Substitutions in a minibinder against ribosomal protein uL14c

The target is large ribosomal subunit protein uL14c.

Target sequence: MIQPQTHLNVADNSGARELMCIRILGASNRRYAYIGDIVVAVIKQAVPNTNLERSEVIRAVIVRTCKELKRSNGIIIQYDDNAAVVIDQEGNPKGTRIFCAIARELRQLNFTKIVSLAPEVL

Starting binder sequence: QDDRPRRVSLRYLDEDGRLARELVIERRPGRPPAARLRAPDPERGAEAFRRMRRIYDRVRRAQ

A model of the two together, with the target as the first chain:
């Protein structure tokens, strides 16, 4: 489950490597973030010589989760990590590439730019 | 973090909760992805298997 203090892998080449979730944007009653939710997070690890630094606070979209997801066709999908893509205030990805698979639900949630950068959309 | 394997599993369970179909895809940094497609109960989940087969084929062709 993704909630405040959950650590997230970064699935893009934005310069951040690891995030920690601070809070979940949106409805105030939600305790957990799911695919397509935007979180405010702090960078815990970053690549040297990029615009993103450790301790910087950023926004990110959840693109993978360890939680089992049951789809309407009866298929259960499960990833082995919790991962996010770093976004700007307008919701655009800061990176130019996305690593590994991301959830197909992101297309239905109108994250088309992010989906276009991913090698697999499952 | 990109050096860790990334695994996704797609499963179809029958009405008794038993596994009928499974696709596992594993990303390996610096290597082609590995994919495994299984049908432990071939009489159940044919539509799920067709969908999983399409995903499996796409992953293999993306090398």
């Amino acid at each position: 489950m993704i909630q405040p203090q959950t650590h997230l892998n970064v699935a893009d080449n934005s310069g951040a490597r690891e995030l920690m979730c601070i809070r979940i944007l949106g409805a105030s009653n939600r305790r957990y973030a799911y695919i397509g939710d935007i979180v405010v997070a702090v960078i815990k690890q970053a690549v040297p010589n990029t615009n993103l630094e450790r301790s910087e606070v950023i926004r990110a979209v959840i693109v993978r989760t360890c939680k089992e997801l049951k789809r309407s066709n009866g298929i259960i999908i499960q990833y082995d990590d919790n991962a996010a893509v770093v976004i700007d205030q307008e919701g655009n990805p800061k990176g130019t590439r996305i690593f590994c698979a991301i959830a197909r639900e992101l297309r239905q949630l109108n994250f088309t730019k992010i989906v276009s950068l991913a090698p697999e959309v499952l | 973090q990109d050096d860790r394997p990334r695994r996704v599993s797609l499963r179809y369970l029958d009405e008794d909760g038993r596994l009928a179909r499974e696709l596992v895809i594993e990303r390996r940094p610096g290597r082609p992805p590995a994919a495994r497609l299984r049908a432990p109960d071939p009489e159940r989940g044919a539509e799920a298997f067709r969908r999983m087969r399409r995903i499996y084929d796409r992953v293999r062709r993306a090398q």

Every structure and outcome here is a computed prediction, and none has been checked by experiment.

1. The starting binder is our first parent. Its loop residue P5 grazes target D80, while L10, on its first strand, rests against target I75 and I77. Is P5->N/L10->I positive, negative or null for predicted affinity? Result: Negative, most likely, so the parent stays. No reliable bound arrangement emerges, and the effects of the two substitutions cannot be separated.

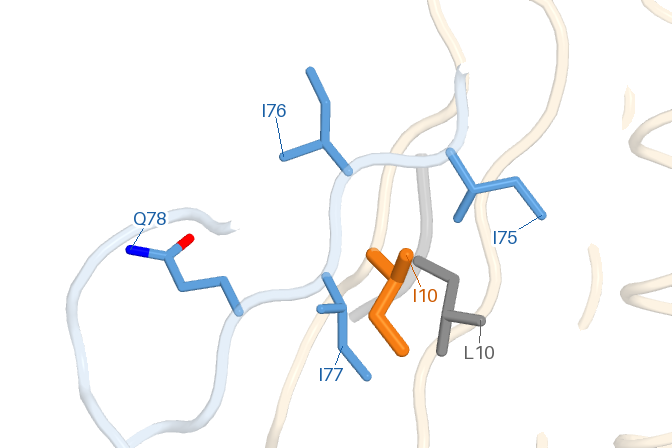
L10->I overlaid on the parent's pose near target I75 and I77, with the old side chain gray, the new one orange and target residues blue. Here and below, any dashes link polar atoms that lie close in one sampled model; a bond that most other predictions lack is treated as absent in the text.

2. On the same strand, binder V8 nestles against target I77, Y79 and L122. Is V8->Q worth synthesizing, judging by predicted affinity? Result: No, it is predicted to bind worse. The design has no convincing placement, plausibly because a polar amide suits this hydrophobic patch poorly.

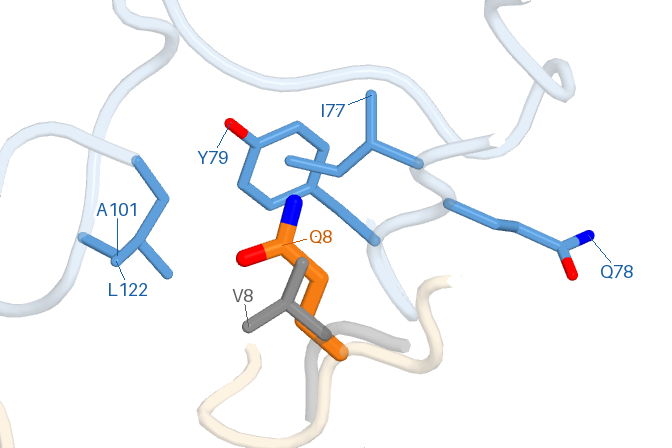
V8->Q overlaid on the parent's pose, with target I77, Y79 and L122.

3. Farther along that strand, binder Y12 lies against target G74. In what direction, if any, would Y12->Q move binding? Result: Upward, by prediction, and this design becomes the parent. The smaller glutamine only brushes G74, so the contacts do not explain the gain.

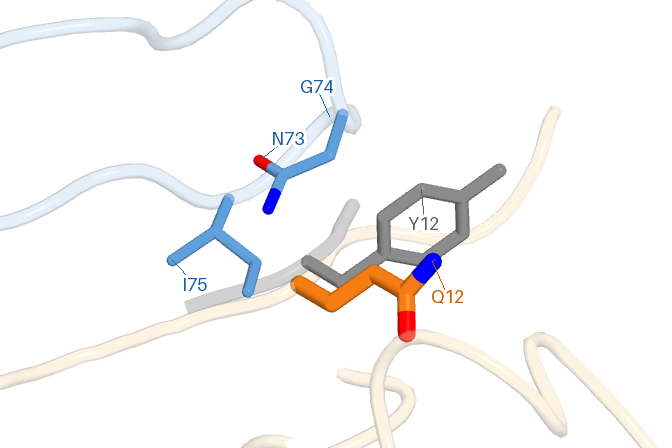
Y12->Q beside target N73, G74 and I75.

4. Binder R11 forms a salt bridge with target E68, a backbone hydrogen bond with target I76 and another hydrogen bond to target Q78. Would you rate R11->H as positive, negative or null? Result: Strongly negative, most likely, and no dependable complex is found. Histidine is shorter and mostly uncharged, so it probably cannot replace arginine's link to E68.

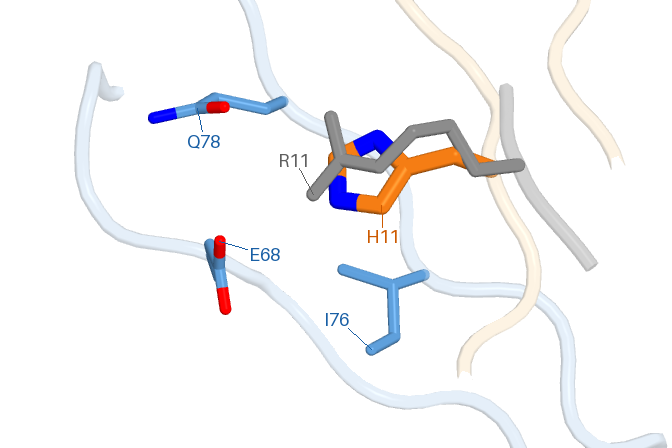
R11->H with target E68, I76 and Q78.

5. In the binder's helix, A48 touches target I75. Is A48->Q worth making? Result: Probably not; predicted binding looks unchanged, and the parent is kept. The glutamine finds no lasting partner, the binder shifts, and binder R27 loses contact with target C100.

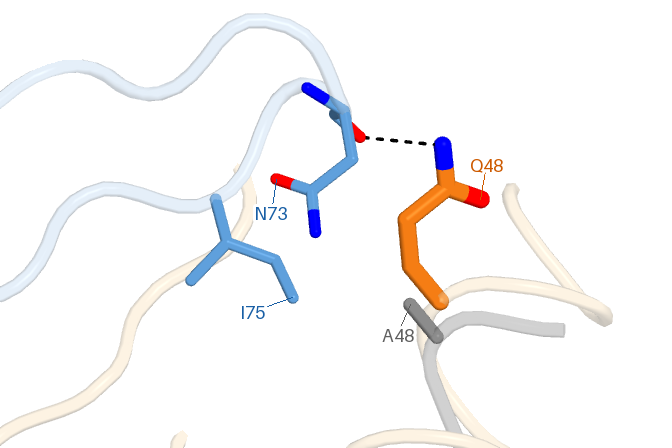
A48->Q near target N73 and I75.

6. Binder P5 grazes target D80, binder R7 lies against D80 and holds it through backbone hydrogen bonds, and binder A48 meets target I75. Which way would P5->K/R7->K/A48->L move binding? Result: Downward, the prediction says. K5 and K7 reproduce the old contacts, while L48 leaves I75 and just reaches target N73. That lost packing may matter, but no substitution is isolated here.

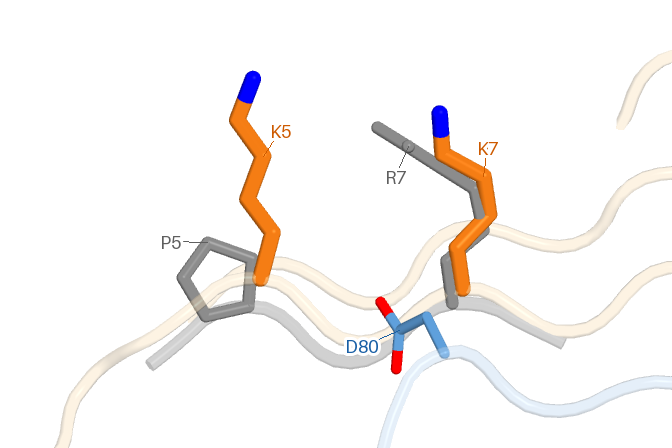
R7->K and P5->K beside target D80.

7. On the first strand, binder R6 touches target C100 and forms a salt bridge with target D81, though it sits near the like charge of target R64. Binder S9 pairs its backbone with target Q78. Is R6->A/S9->A positive, negative or null? Result: Most likely negative, by a wide margin. The binder cannot be placed with confidence. Losing the salt bridge could contribute, as could alanine's weak preference for strands.

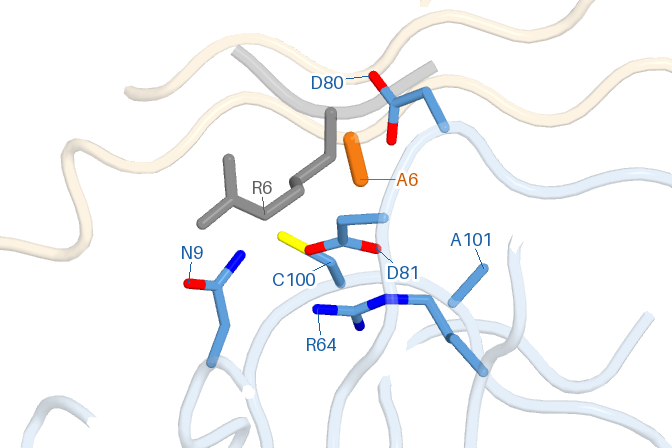
R6->A among target R64, D80, D81 and C100.

8. Binder R4, in the opening loop, skims target N9, and binder V8 sits against target I77, Y79 and L122. Does R4->L/V8->L merit synthesis? Result: No, it is expected to bind far worse, and no trustworthy pose appears. Leucine may be too bulky for valine's place, although removing the loop's arginine could also be responsible.

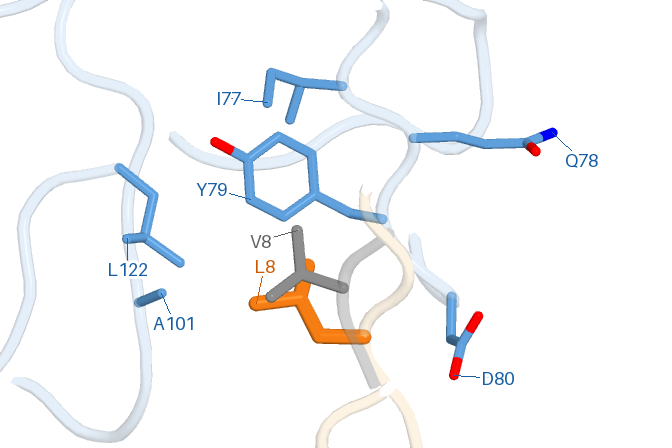
V8->L facing target I77, Y79 and L122.

9. Binder V8 occupies that hydrophobic patch, while binder R11 engages target E68, I76 and Q78. Where would V8->H/R11->F take binding? Result: Sharply downward, as modelled, with no credible docking. The pair removes both an aliphatic side chain and a positive charge, and the result agrees with the earlier single substitutions at these positions.

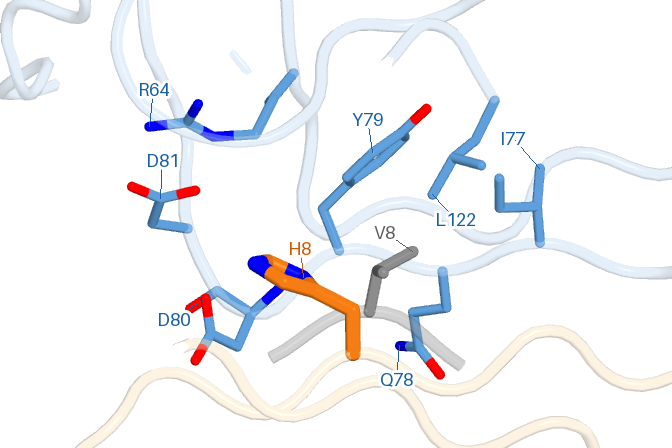
V8->H superimposed on the parent's pose, near target I77, Y79 and L122.

10. Binder D2, in the opening loop, has no stable partner, and binder R6 contacts target D81 and C100 close to target R64. Would you call D2->P/R6->S positive, negative or null? Result: Positive, most likely, giving a new parent. P2 settles against target F99, while S6 only brushes target D80 and C100. Binder R4 now forms salt bridges with D80 and D81, despite nearing R64 itself, and binder R7 and A48 lose some packing. Proline's nonpolar ring and R4's takeover of the acidic site may both help.

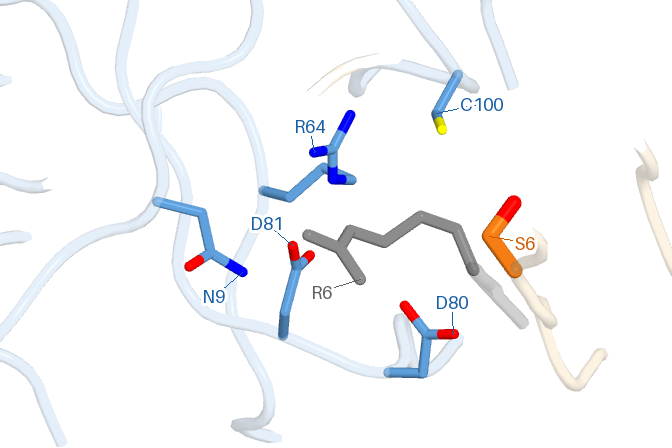
R6->S with target R64, D80, D81 and C100.

11. In this parent's loop, D3 touches target F99 and R4 pairs with target D80 and D81. Is D3->L/R4->V worth synthesizing? Result: No, binding is expected to be much weaker. L3 still meets F99, but V4 merely grazes target C100, and binder P2 lets go of F99. Binder R7 regains packing against D80, which probably cannot make up for the missing salt bridges.

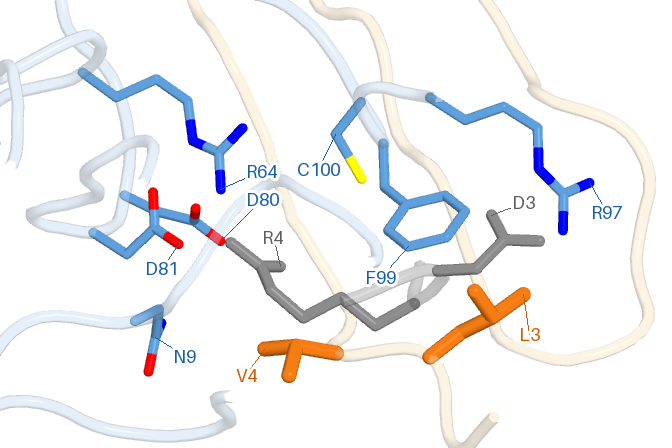
R4->V and D3->L near target D80, D81, F99 and C100.

12. Binder R7 holds target D80 through backbone hydrogen bonds, and binder I55, in the helix, touches target I75. In what direction, if any, would R7->H/I55->L move binding? Result: No direction; predicted binding stays about level, and the parent remains. H7 keeps the hydrogen bonds and leans on D80, while L55 has no persistent contact. Bonds made by the backbone presumably depend little on this side chain.

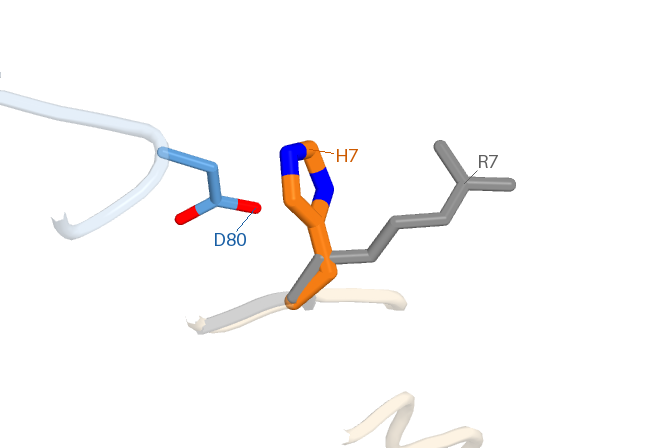
R7->H next to target D80.

13. The binder's last residue, Q63, rests on target V121 and hydrogen bonds to its backbone. Is Q63->W positive, negative or null? Result: Negative, most likely. Tryptophan makes only a glancing contact with target P119, suggesting that its bulky ring cannot sit where the flexible amide does.

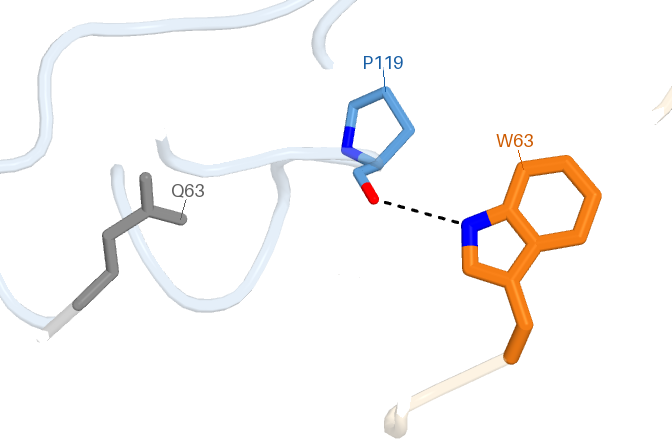
Q63->W near target P119, with the parent overlaid on the new pose.

14. Binder Q12 now lies against target I75. Is Q12->Y worth making if the goal is higher predicted affinity? Result: Yes, the prediction suggests it is, and it becomes the parent. Tyrosine returns to target G74 and binder A48 regains I75, although binder R11 loses its packing with target I76 and its hydrogen bond to target Q78. This reverses design 3, so the preference here seems to depend on context, which now includes P2 and S6.

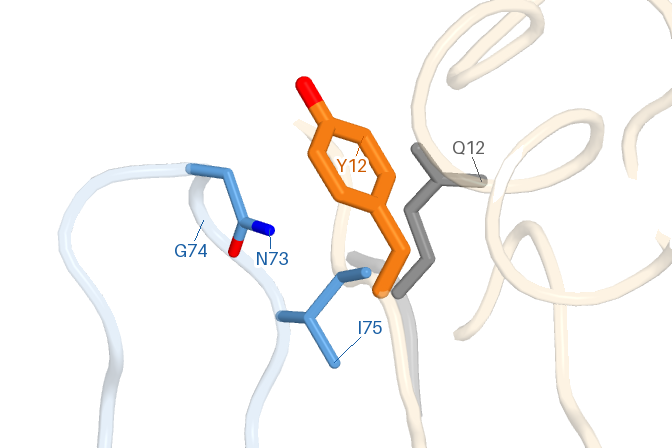
Q12->Y beside target N73, G74 and I75.

15. Binder S9 pairs with the backbone of target Q78, while A48 and R51 in the binder's helix both touch target I75. Which way would S9->T/A48->Q/R51->E move binding? Result: Upward, by prediction, and all three pass into the new parent. T9 keeps the backbone pairing. Q48 and E51 both retain I75, with Q48 adding a hydrogen bond to the backbone of target N73 and E51 a salt bridge to target R104. Binder R11 recovers its bond to Q78, while binder R4 loses packing against target D81. The charge reversal is an attractive explanation, and threonine suits strands, but neither is isolated. A48->Q alone looks neutral in an earlier parent.

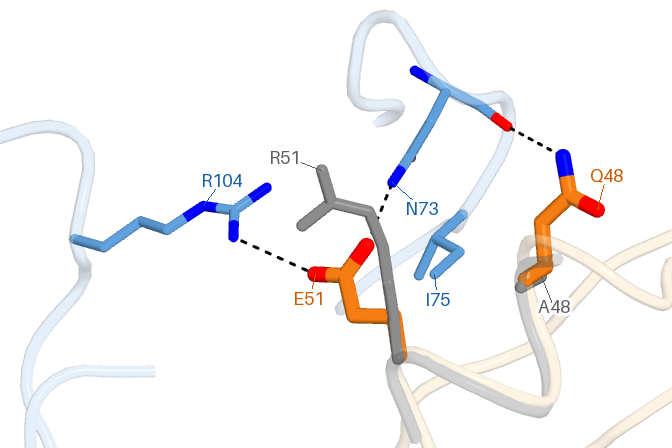
R51->E and A48->Q with target N73, I75 and R104.

16. Binder L10 covers target I75 and I77. How would you rate L10->E: positive, negative or null? Result: Heavily negative, most likely, with no reliable bound structure. Pressing a carboxylate against two isoleucines would probably strip it of water without supplying a partner.

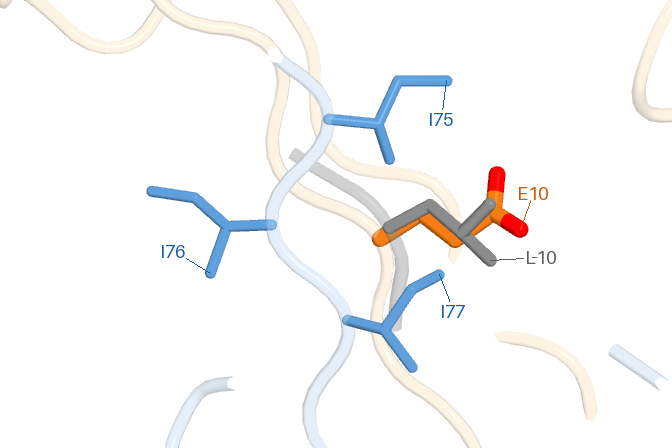
L10->E against target I75, I76 and I77.

17. Binder R7 both touches target D80 and bonds to it through the backbone. Does R7->I merit synthesis? Result: Probably not; modelled binding looks unchanged, so arginine stays. Isoleucine preserves the same contacts, again suggesting that the main chain does the work here.

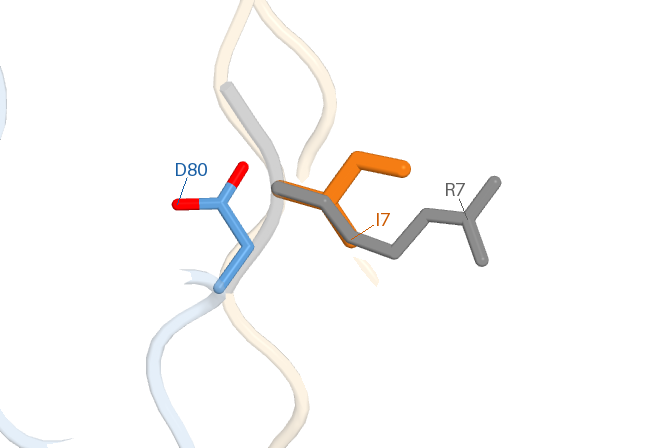
R7->I next to target D80.

18. Binder L10 still rests on target I75 and I77. Where, if anywhere, would L10->F move binding? Result: It is predicted to stay put, and the parent is retained. Phenylalanine keeps both contacts and reaches target L122, while binder R4 regains packing with target D81. The site appears to accept a larger nonpolar group without rewarding it.

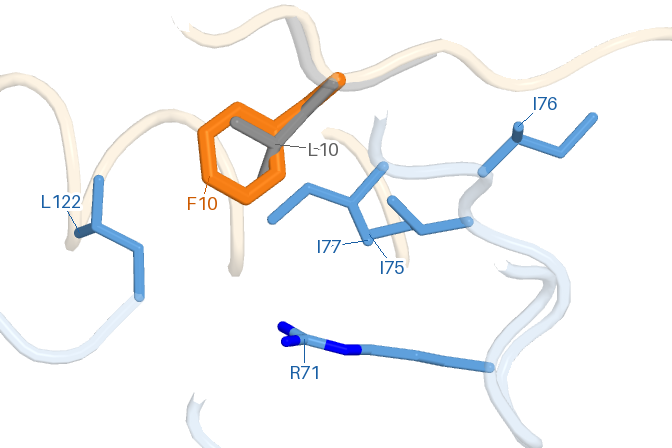
L10->F with target I75, I77 and L122.

The best overall is design 15, which carries D2->P/R6->S/S9->T/A48->Q/R51->E relative to the start. It is predicted to bind far better than the starting binder, with a confidently modelled interface.

Final binder sequence: QPDRPSRVTLRYLDEDGRLARELVIERRPGRPPAARLRAPDPERGAEQFREMRRIYDRVRRAQ

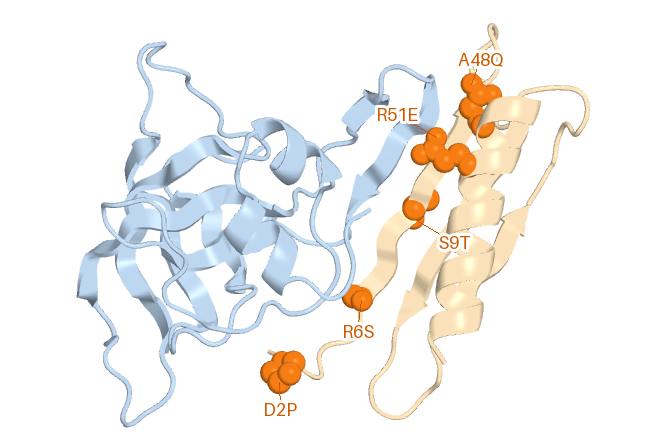
The final complex, with the target pale blue, the binder pale orange and side chains that differ from the start as orange spheres.

What, then, does this target want? The predictions favor a binder strand whose positions 7, 9 and 11 pair through the backbone with target D80, Q78 and I76. Binder position 7 accepts varied side chains, whereas position 11 favors arginine, which reaches target E68. Valine at binder position 8 and leucine or phenylalanine at 10 cover the hydrophobic surface of target I75, I77, Y79 and L122. The choice between tyrosine and glutamine at binder position 12 appears to depend on context.

Around that strand, the predictions favor complementary charges, with binder R4 facing target D80 and D81, and binder E51 facing target R104. The best design also sets binder P2 against target F99 and binder Q48 by the backbone of target N73, though these features arrive in combined substitutions. The changes to avoid are polar or charged side chains at binder positions 8 and 10, loss of the arginine at 11, tryptophan at 63, and probably leaving the target's D80 and D81 without a positive partner.